# An antibody Fv against the putative acyl-CoA thioesterase YneP

The binder covers a mostly helical surface of YneP, a putative acyl-CoA thioesterase. The patch combines the C-terminal helix with a loop and its flanking helices from earlier in the chain.

Target sequence: MMAKERLNLPSDWHGIAFRVRYQENDPMGVVYHTNYLNWFELGRTEMIRDLGFRYRDMEAAGLLLPLIDASLSYGHPARYDDRVAIYTRITEFSKLRIDYEYKIHLLDEHDTAVGDSSSAGERPIFKRDAELPGTPLTSGSTRHVWVNKDFKPVRLDKQVPALYYALVESLQM

Starting Fv: VH: EVQLVESGGGLVQPGGSLRLSCAASEFDIKGKFFSWVRQAPGKGLEWVSVIYDDDQFQYADSVKGRFTISRDSSKNTLYLQMNSLRAEDTAVYYCARSQYVFGFAYWGQGTLVTVSS VL: DIQMTQPPSPLFASVGDRVTITCRASQSFFKFRAWYQQKPGKAPKLLIYKTKKLESGVPSRFSGSGSETEFTLTISSLQPDDFATYYCQQFNFDVITFGQGTKVEIK

Co-folded model of the target and the binder:
Amino acid sequence: MMAKERLNLPSDWHGIAFRVRYQENDPMGVVYHTNYLNWFELGRTEMIRDLGFRYRDMEAAGLLLPLIDASLSYGHPARYDDRVAIYTRITEFSKLRIDYEYKIHLLDEHDTAVGDSSSAGERPIFKRDAELPGTPLTSGSTRHVWVNKDFKPVRLDKQVPALYYALVESLQM
Amino acid sequence: EVQLVESGGGLVQPGGSLRLSCAASEFDIKGKFFSWVRQAPGKGLEWVSVIYDDDQFQYADSVKGRFTISRDSSKNTLYLQMNSLRAEDTAVYYCARSQYVFGFAYWGQGTLVTVSS
Amino acid sequence: DIQMTQPPSPLFASVGDRVTITCRASQSFFKFRAWYQQKPGKAPKLLIYKTKKLESGVPSRFSGSGSETEFTLTISSLQPDDFATYYCQQFNFDVITFGQGTKVEIK
């Protein structure tokens, strides 16, 4: 039996909100396409932080997580000063790889479901089947492999057992 | 109600062996995370071993090569095989289940192991 | 080197006191900490997980806080039931480590 068969995948959605900055737009007034990849990185980085880890600490432990594949599906553009949410979830997780799915929604100024965190600064989690707040704009996915500092594939459970098993238990919840 | 019950403790001579059991009730141990934690008389808690969802494991340096953690899902029981026992292994041994990413919410009552001539 | 230290035992206090126990860790890969209470002859009881989340059934006078290398358990108003030994715990790399314990005793 493979580890992914015992995990609750795809996971629930992690949400984070921010305002689109002027410098993220192209001259025609819409967000330049490469910035969506930067937003995906923000989403997965903050999701991992809220699970108790920092990517910087993973790198210090000799673990790298290069992107090997990215996919975007553009629906509607985001624009300067839009309030947007990035929803991130894990779709695959194993000793060898981790994959994410992303949705970017336009939020209404009155919508406080994302970014309306407790005083502890917790970001919301939405059930995997829940309707996500806001109007869909863009979706995508990224695929990653666990590598060492020589960019050779490694088994996460051997290289950094603490990270692997902490993620396993988190995804069983 | 969730329960963990340790058994198999007792008096044993140095160099001897003992097998501890931790019987679980009201939940299935398959795919769950467990640790053995010991406490010498009058001393603090010392982690001994962990078994993960896939039956991989780790040990404290003080017991590596001498102790073996295992699980029998058909009997819903966790084991600690202790070999080459030493006086410093004298302790109450607890089994504990992780629930909050290595936050141990469920503990047994403990079983006493005494290693003495 | 992964080490956890707590204040020396005993820590003397009176009912109604604010009691603070600080645990120091030299390194941490995993950022979450746990706190346990133990009374003589009993198994440890989980109080705090994920550094500051209260376990179900734990009185609200208990709280946890902390950052990189310092983590604190606070009892806002000590009750008679709170005289016990307290342990901090971390999971780092592939090792679970407990602090040496801090016994809270009546002054």

Residues are numbered sequentially along each chain, not by an antibody scheme, and binder residues are marked VH or VL. All structures and all effects on binding described here come from computation, not experiment. Each design is compared with the working design, the best one up to that point.

## CDR-H3 and the C-terminal helix

The first design carries VH V101L in CDR-H3. The original valine rests against target A166, and its backbone hydrogen-bonds to target E169. The modelled interface improves, and this becomes the working design.

Leucine keeps the backbone bond and packs against target L51, E169 and S170, while VH Y100 gains contact with target A162 and Y165. VH S98 and Q99 lose their hydrogen bonds to E169. The longer side chain probably helps by bridging the helix and L51.

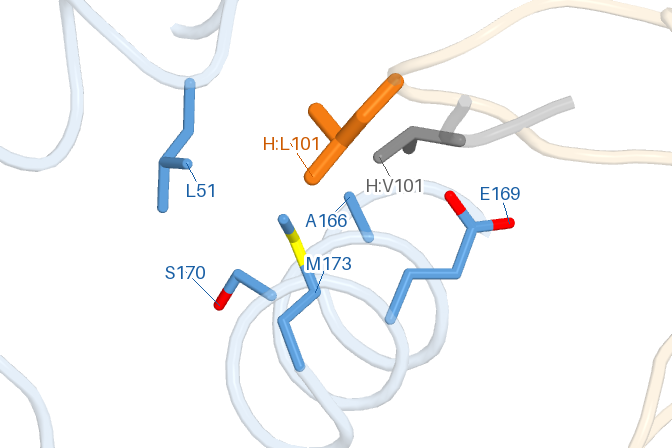
VH V101L near target L51, A166, E169, S170 and M173, with the old side chain gray, the new one orange and target residues blue. Here and below, any dashes link polar atoms that lie close in one sampled model; the text follows the consensus of the predictions, so the two can differ.

Next, VH Q99S shortens a CDR-H3 glutamine that now simply lies against target E169. The result is a better modelled interface, and the mutation is kept. Serine hydrogen-bonds to E169, which suggests that a short, neutral donor fits beside this carboxylate more readily than a long, flexible one.

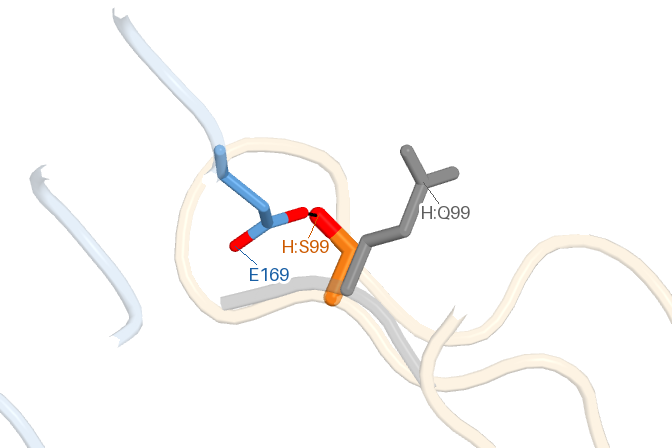
VH Q99S beside target E169.

## CDR-L2 and target E122

VL K53N replaces a lysine that packs against target E122 and forms a salt bridge with it. The modelled interface is essentially unchanged, so lysine stays. Asparagine only grazes E122. The ion pair appears to contribute little, as is common when water competes for both charges.

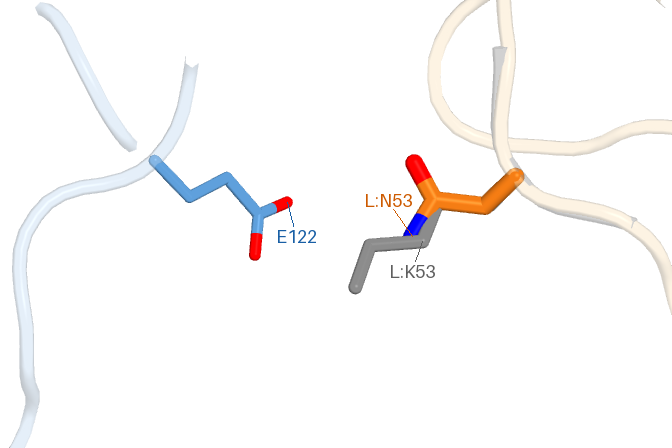
VL K53N beside target E122.

## The VH loops around target Y165, E169 and Q172

VH S99R puts arginine in place of the serine that hydrogen-bonds to target E169. The modelled interface deteriorates sharply, and the mutation is dropped.

Despite its complementary charge, arginine hardly reaches E169, and neighbouring VH Y100 loses its packing on target A162, Y165 and A166. The likely cause is bulk that displaces the loop from the helix.

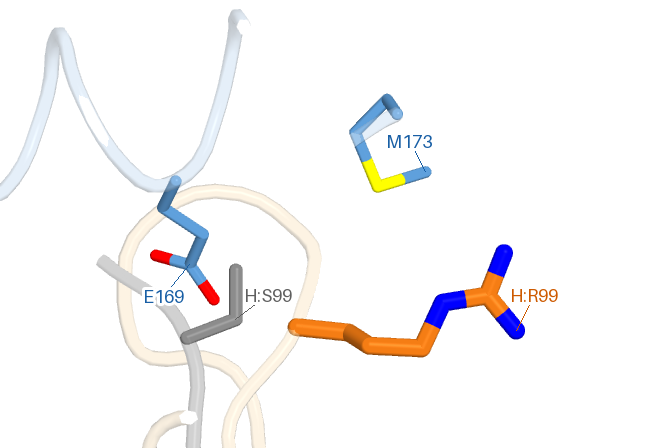
VH S99R with target E169 and M173, the old binder laid onto the new pose.

The following design pairs VH G31Q in CDR-H1 with VH Y52F in CDR-H2. The glycine backbone hydrogen-bonds to target Q172, and the tyrosine packs on target Y165. Together they leave the modelled interface about where it was, and neither is adopted.

Glutamine merely brushes target R6 and Q172, but VH D53 picks up a hydrogen bond to Q172, and phenylalanine still packs on Y165. The ring at VH 52 may matter more than its hydroxyl, although the pairing could hide offsetting effects.

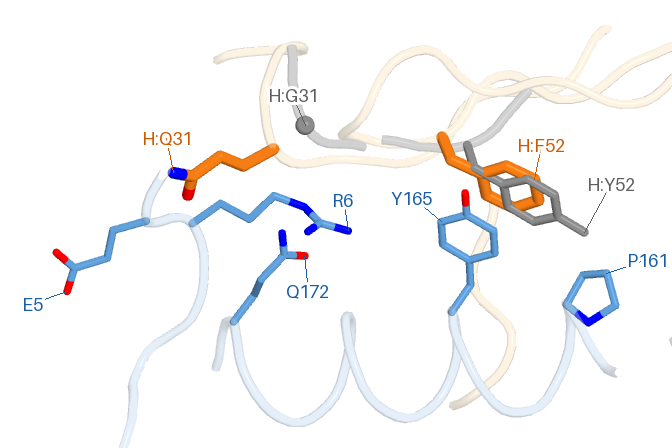
VH G31Q and Y52F with target E5, R6, P161, Y165 and Q172.

With VH S99H, an imidazole replaces the hydroxyl bonded to target E169. A large deterioration of the modelled interface follows, and serine is retained. The complex cannot be placed reliably, so no new contacts can be assigned. A rigid ring may be too large for the site.

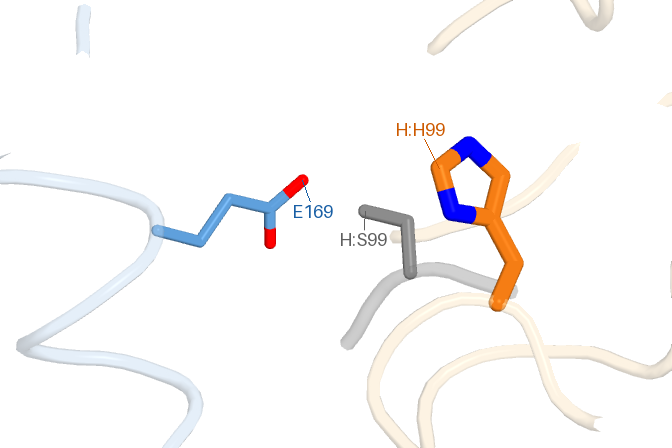
VH S99H near target E169.

VH S99D exchanges the same serine, the partner of target E169, for aspartate. The modelled interface is far worse, and the working design stands. The binding arrangement is again uncertain. Aspartate is small, but it would presumably remove a donor and set a negative charge against the glutamate.

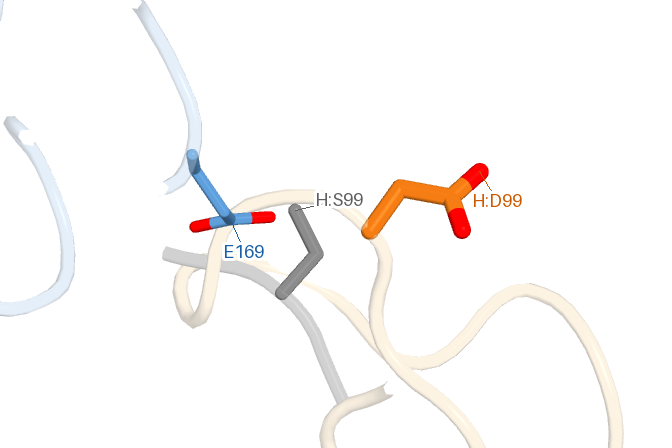
VH S99D near target E169, the variant laid onto the earlier design's pose.

In CDR-H1, VH D28W changes an aspartate that has no consistent contact with the target. The modelled interface holds level, and the mutation is set aside. Tryptophan finds no lasting partner either, so this position probably lies outside the useful interface.

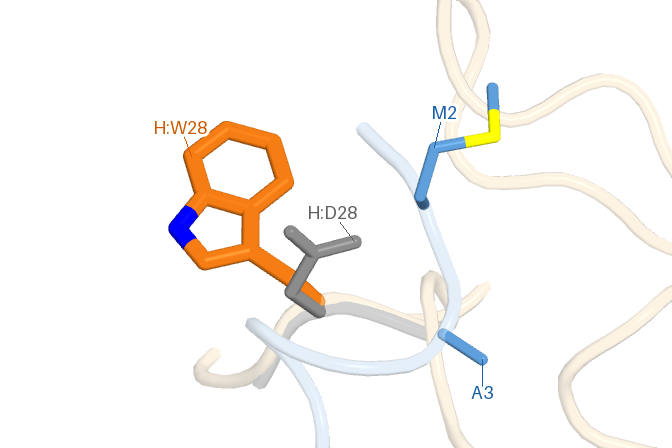
VH D28W with target M2 and A3.

## CDR-L1 and the loop after target L51

VL F30T and VL F32N together replace phenylalanines in CDR-L1. VL F30 packs on target G52 and F53, and VL F32 on target L51 and G52. The modelled interface improves, and both mutations enter the working design.

Threonine hydrogen-bonds to the backbone of G52 and asparagine to that of L51. VL F91 gains packing on target F53 and A162, while VH L101 loses its backbone bond to target E169. Small polar side chains plausibly suit this stretch because they satisfy exposed backbone groups that phenylalanine can only cover. Neither mutation can be credited alone.

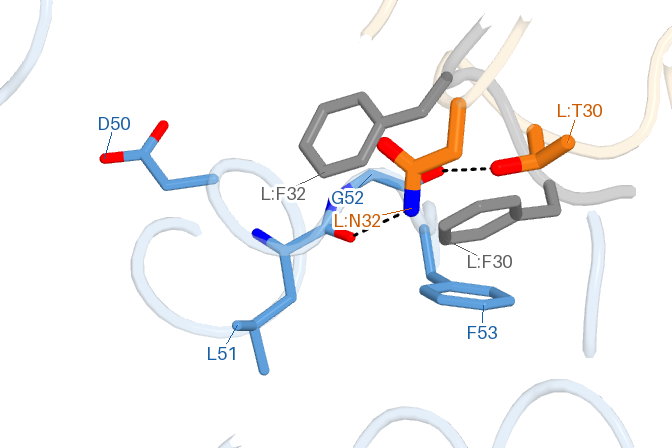
VL F30T and F32N against target D50, L51, G52 and F53.

Another design combines VH Y100F with VL N32H. The tyrosine packs on target A162, Y165 and A166 and bonds through its backbone to target E169, while the asparagine bonds to the backbone of target L51. Here the modelled interface deteriorates greatly, and both mutations are discarded.

The local contacts do not explain this: phenylalanine keeps those of tyrosine, and histidine keeps the L51 bond while adding packing on target L51, G52 and F53. Elsewhere, VH G31 loses target Q172, VH F33 loses V168 and VH L101 loses L51. The Fv may have shifted, but which mutation is responsible is unresolved.

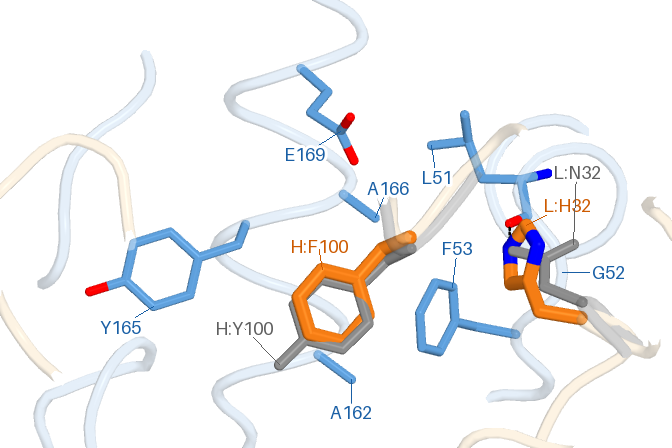
VH Y100F and VL N32H with target L51, G52, F53, A162, Y165, A166 and E169.

VL S28T adds a methyl group to a CDR-L1 serine that only skims target R54 and D57. No appreciable change appears in the modelled interface, and serine remains. Threonine is just as loosely engaged, consistent with a peripheral position.

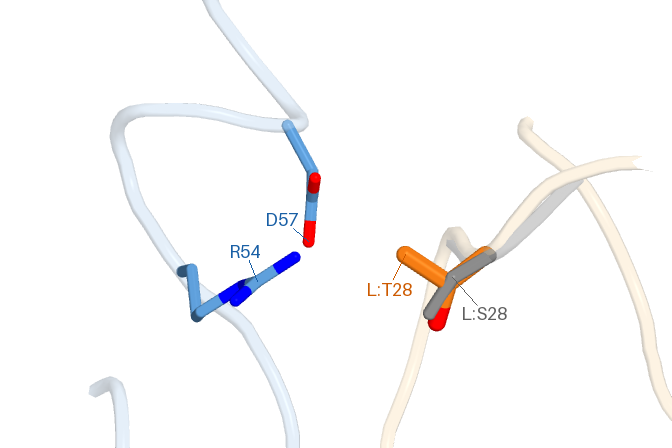
VL S28T near target R54 and D57.

## CDR-H3 and CDR-L3 at either end of the helix

VH S98K and VH F102W are introduced together in CDR-H3. The serine makes marginal contact with target E169, and the phenylalanine packs on target M173. The modelled interface deteriorates markedly, so the pair is rejected.

Lysine forms no stable contact, even with E169 nearby, whereas tryptophan packs on both E169 and M173. The contacts of VH G31, F33 and L101 with target Q172, V168 and L51, respectively, disappear. Added bulk at either position could be unsettling the VH loops.

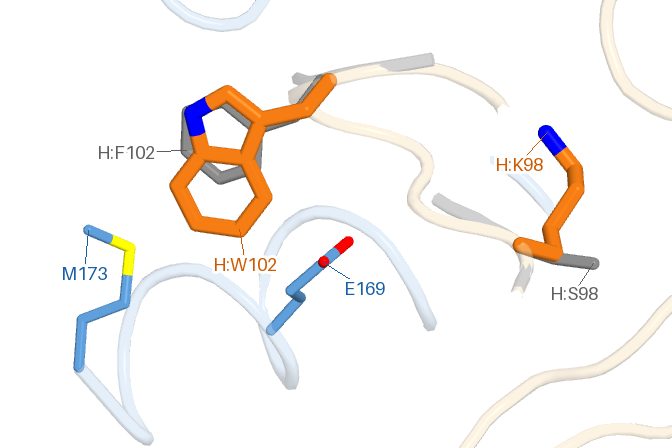
VH S98K and F102W with target E169 and M173.

In CDR-L3, VL D94Y replaces an aspartate resting on target P161. The modelled interface neither improves nor deteriorates noticeably, and the working design is unchanged. Tyrosine keeps the P161 contact and hydrogen-bonds to the backbone of target Q159, but VL F29 comes away from target F53 and M58. The gain and loss may cancel.

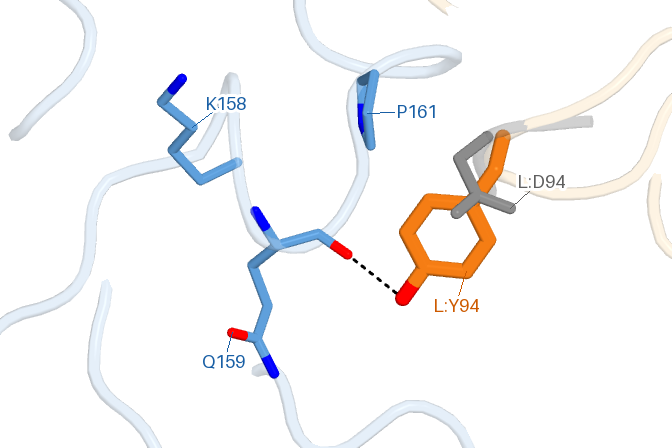
VL D94Y with target K158, Q159 and P161.

VH S98Y alters only the serine at the fringe of target E169. The modelled interface deteriorates, and the mutation is not carried forward.

Tyrosine makes no persistent target contact. VH Y100 trades target Y165 for F53, VH L101 leaves target L51, and VH G31 loses its bond to target Q172. As may be the case with lysine, a large residue here seems to act indirectly by changing how CDR-H3 sits.

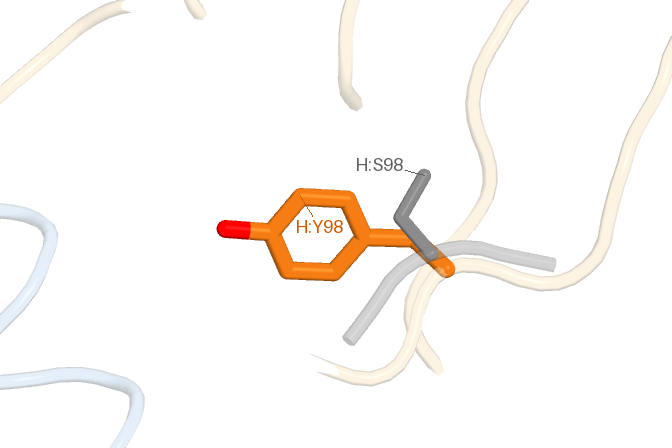
VH S98Y, with no target residue close enough to be drawn.

## CDR-H2 and target K95

VH D54A truncates an aspartate that forms a salt bridge with target K95 and both packs on and hydrogen-bonds to target Y165. It also lies near the like charge of target D157. The modelled interface deteriorates severely, and aspartate is kept.

Alanine has no steady partner, VH Q56 loses its bond to D157, and VH G31 and F33 let go of target Q172 and V168. The carboxylate probably anchors this side of the Fv, outweighing any repulsion from D157.

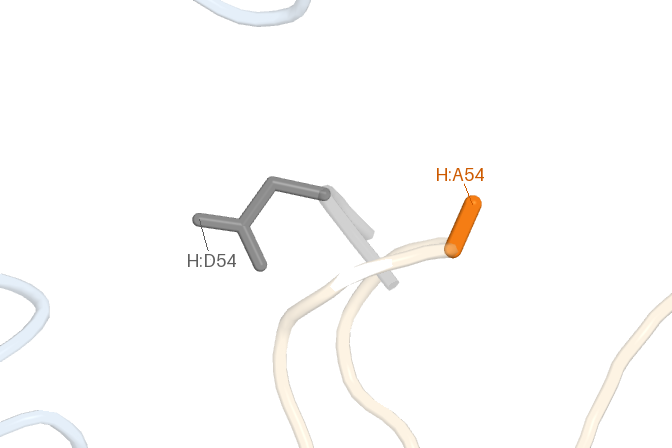
VH D54A, the old binder laid onto the new pose, with no target residue close enough to be drawn.

## The interface as a whole

The best design overall carries VH Q99S and V101L with VL F30T and F32N. Its modelled interface is far better than that of the starting Fv and is predicted with confidence.

Final Fv: VH: EVQLVESGGGLVQPGGSLRLSCAASEFDIKGKFFSWVRQAPGKGLEWVSVIYDDDQFQYADSVKGRFTISRDSSKNTLYLQMNSLRAEDTAVYYCARSSYLFGFAYWGQGTLVTVSS VL: DIQMTQPPSPLFASVGDRVTITCRASQSFTKNRAWYQQKPGKAPKLLIYKTKKLESGVPSRFSGSGSETEFTLTISSLQPDDFATYYCQQFNFDVITFGQGTKVEIK

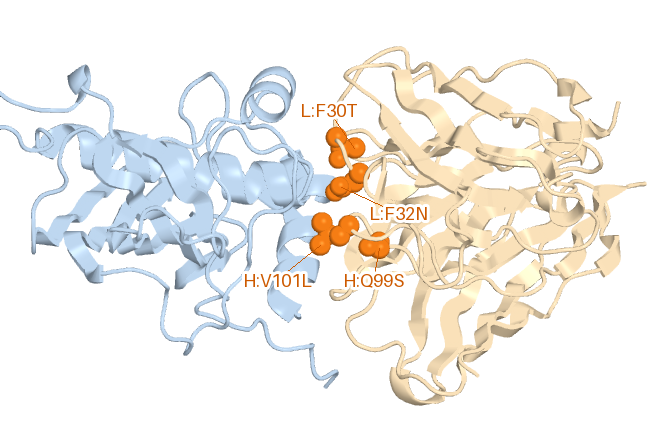
The final complex, with the target pale blue, the binder pale orange and side chains that differ from the start as orange spheres.

On the target's C-terminal helix, the predictions favor a small neutral donor at VH 99 for E169, leucine at VH 101 reaching across to L51, and aspartate at VH 54 engaging Y165 and nearby K95. Aromatic residues at VH 33, 52 and 100 pack around target Y165, although their individual contributions are not isolated.

At target L51 and G52, the predictions favor small polar residues at VL 30 and 32, taken as a pair, that bond to the backbone. VL F29, F91 and F93 supply the neighbouring hydrophobic packing.

They disfavor bulky or charged residues at VH 99, large ones at VH 98, and loss of the VH 54 carboxylate, as well as the combinations VH Y100F with VL N32H and VH S98K with F102W. The mutations tried at VH 28 and VL 28, 53 and 94 make little difference to predicted binding.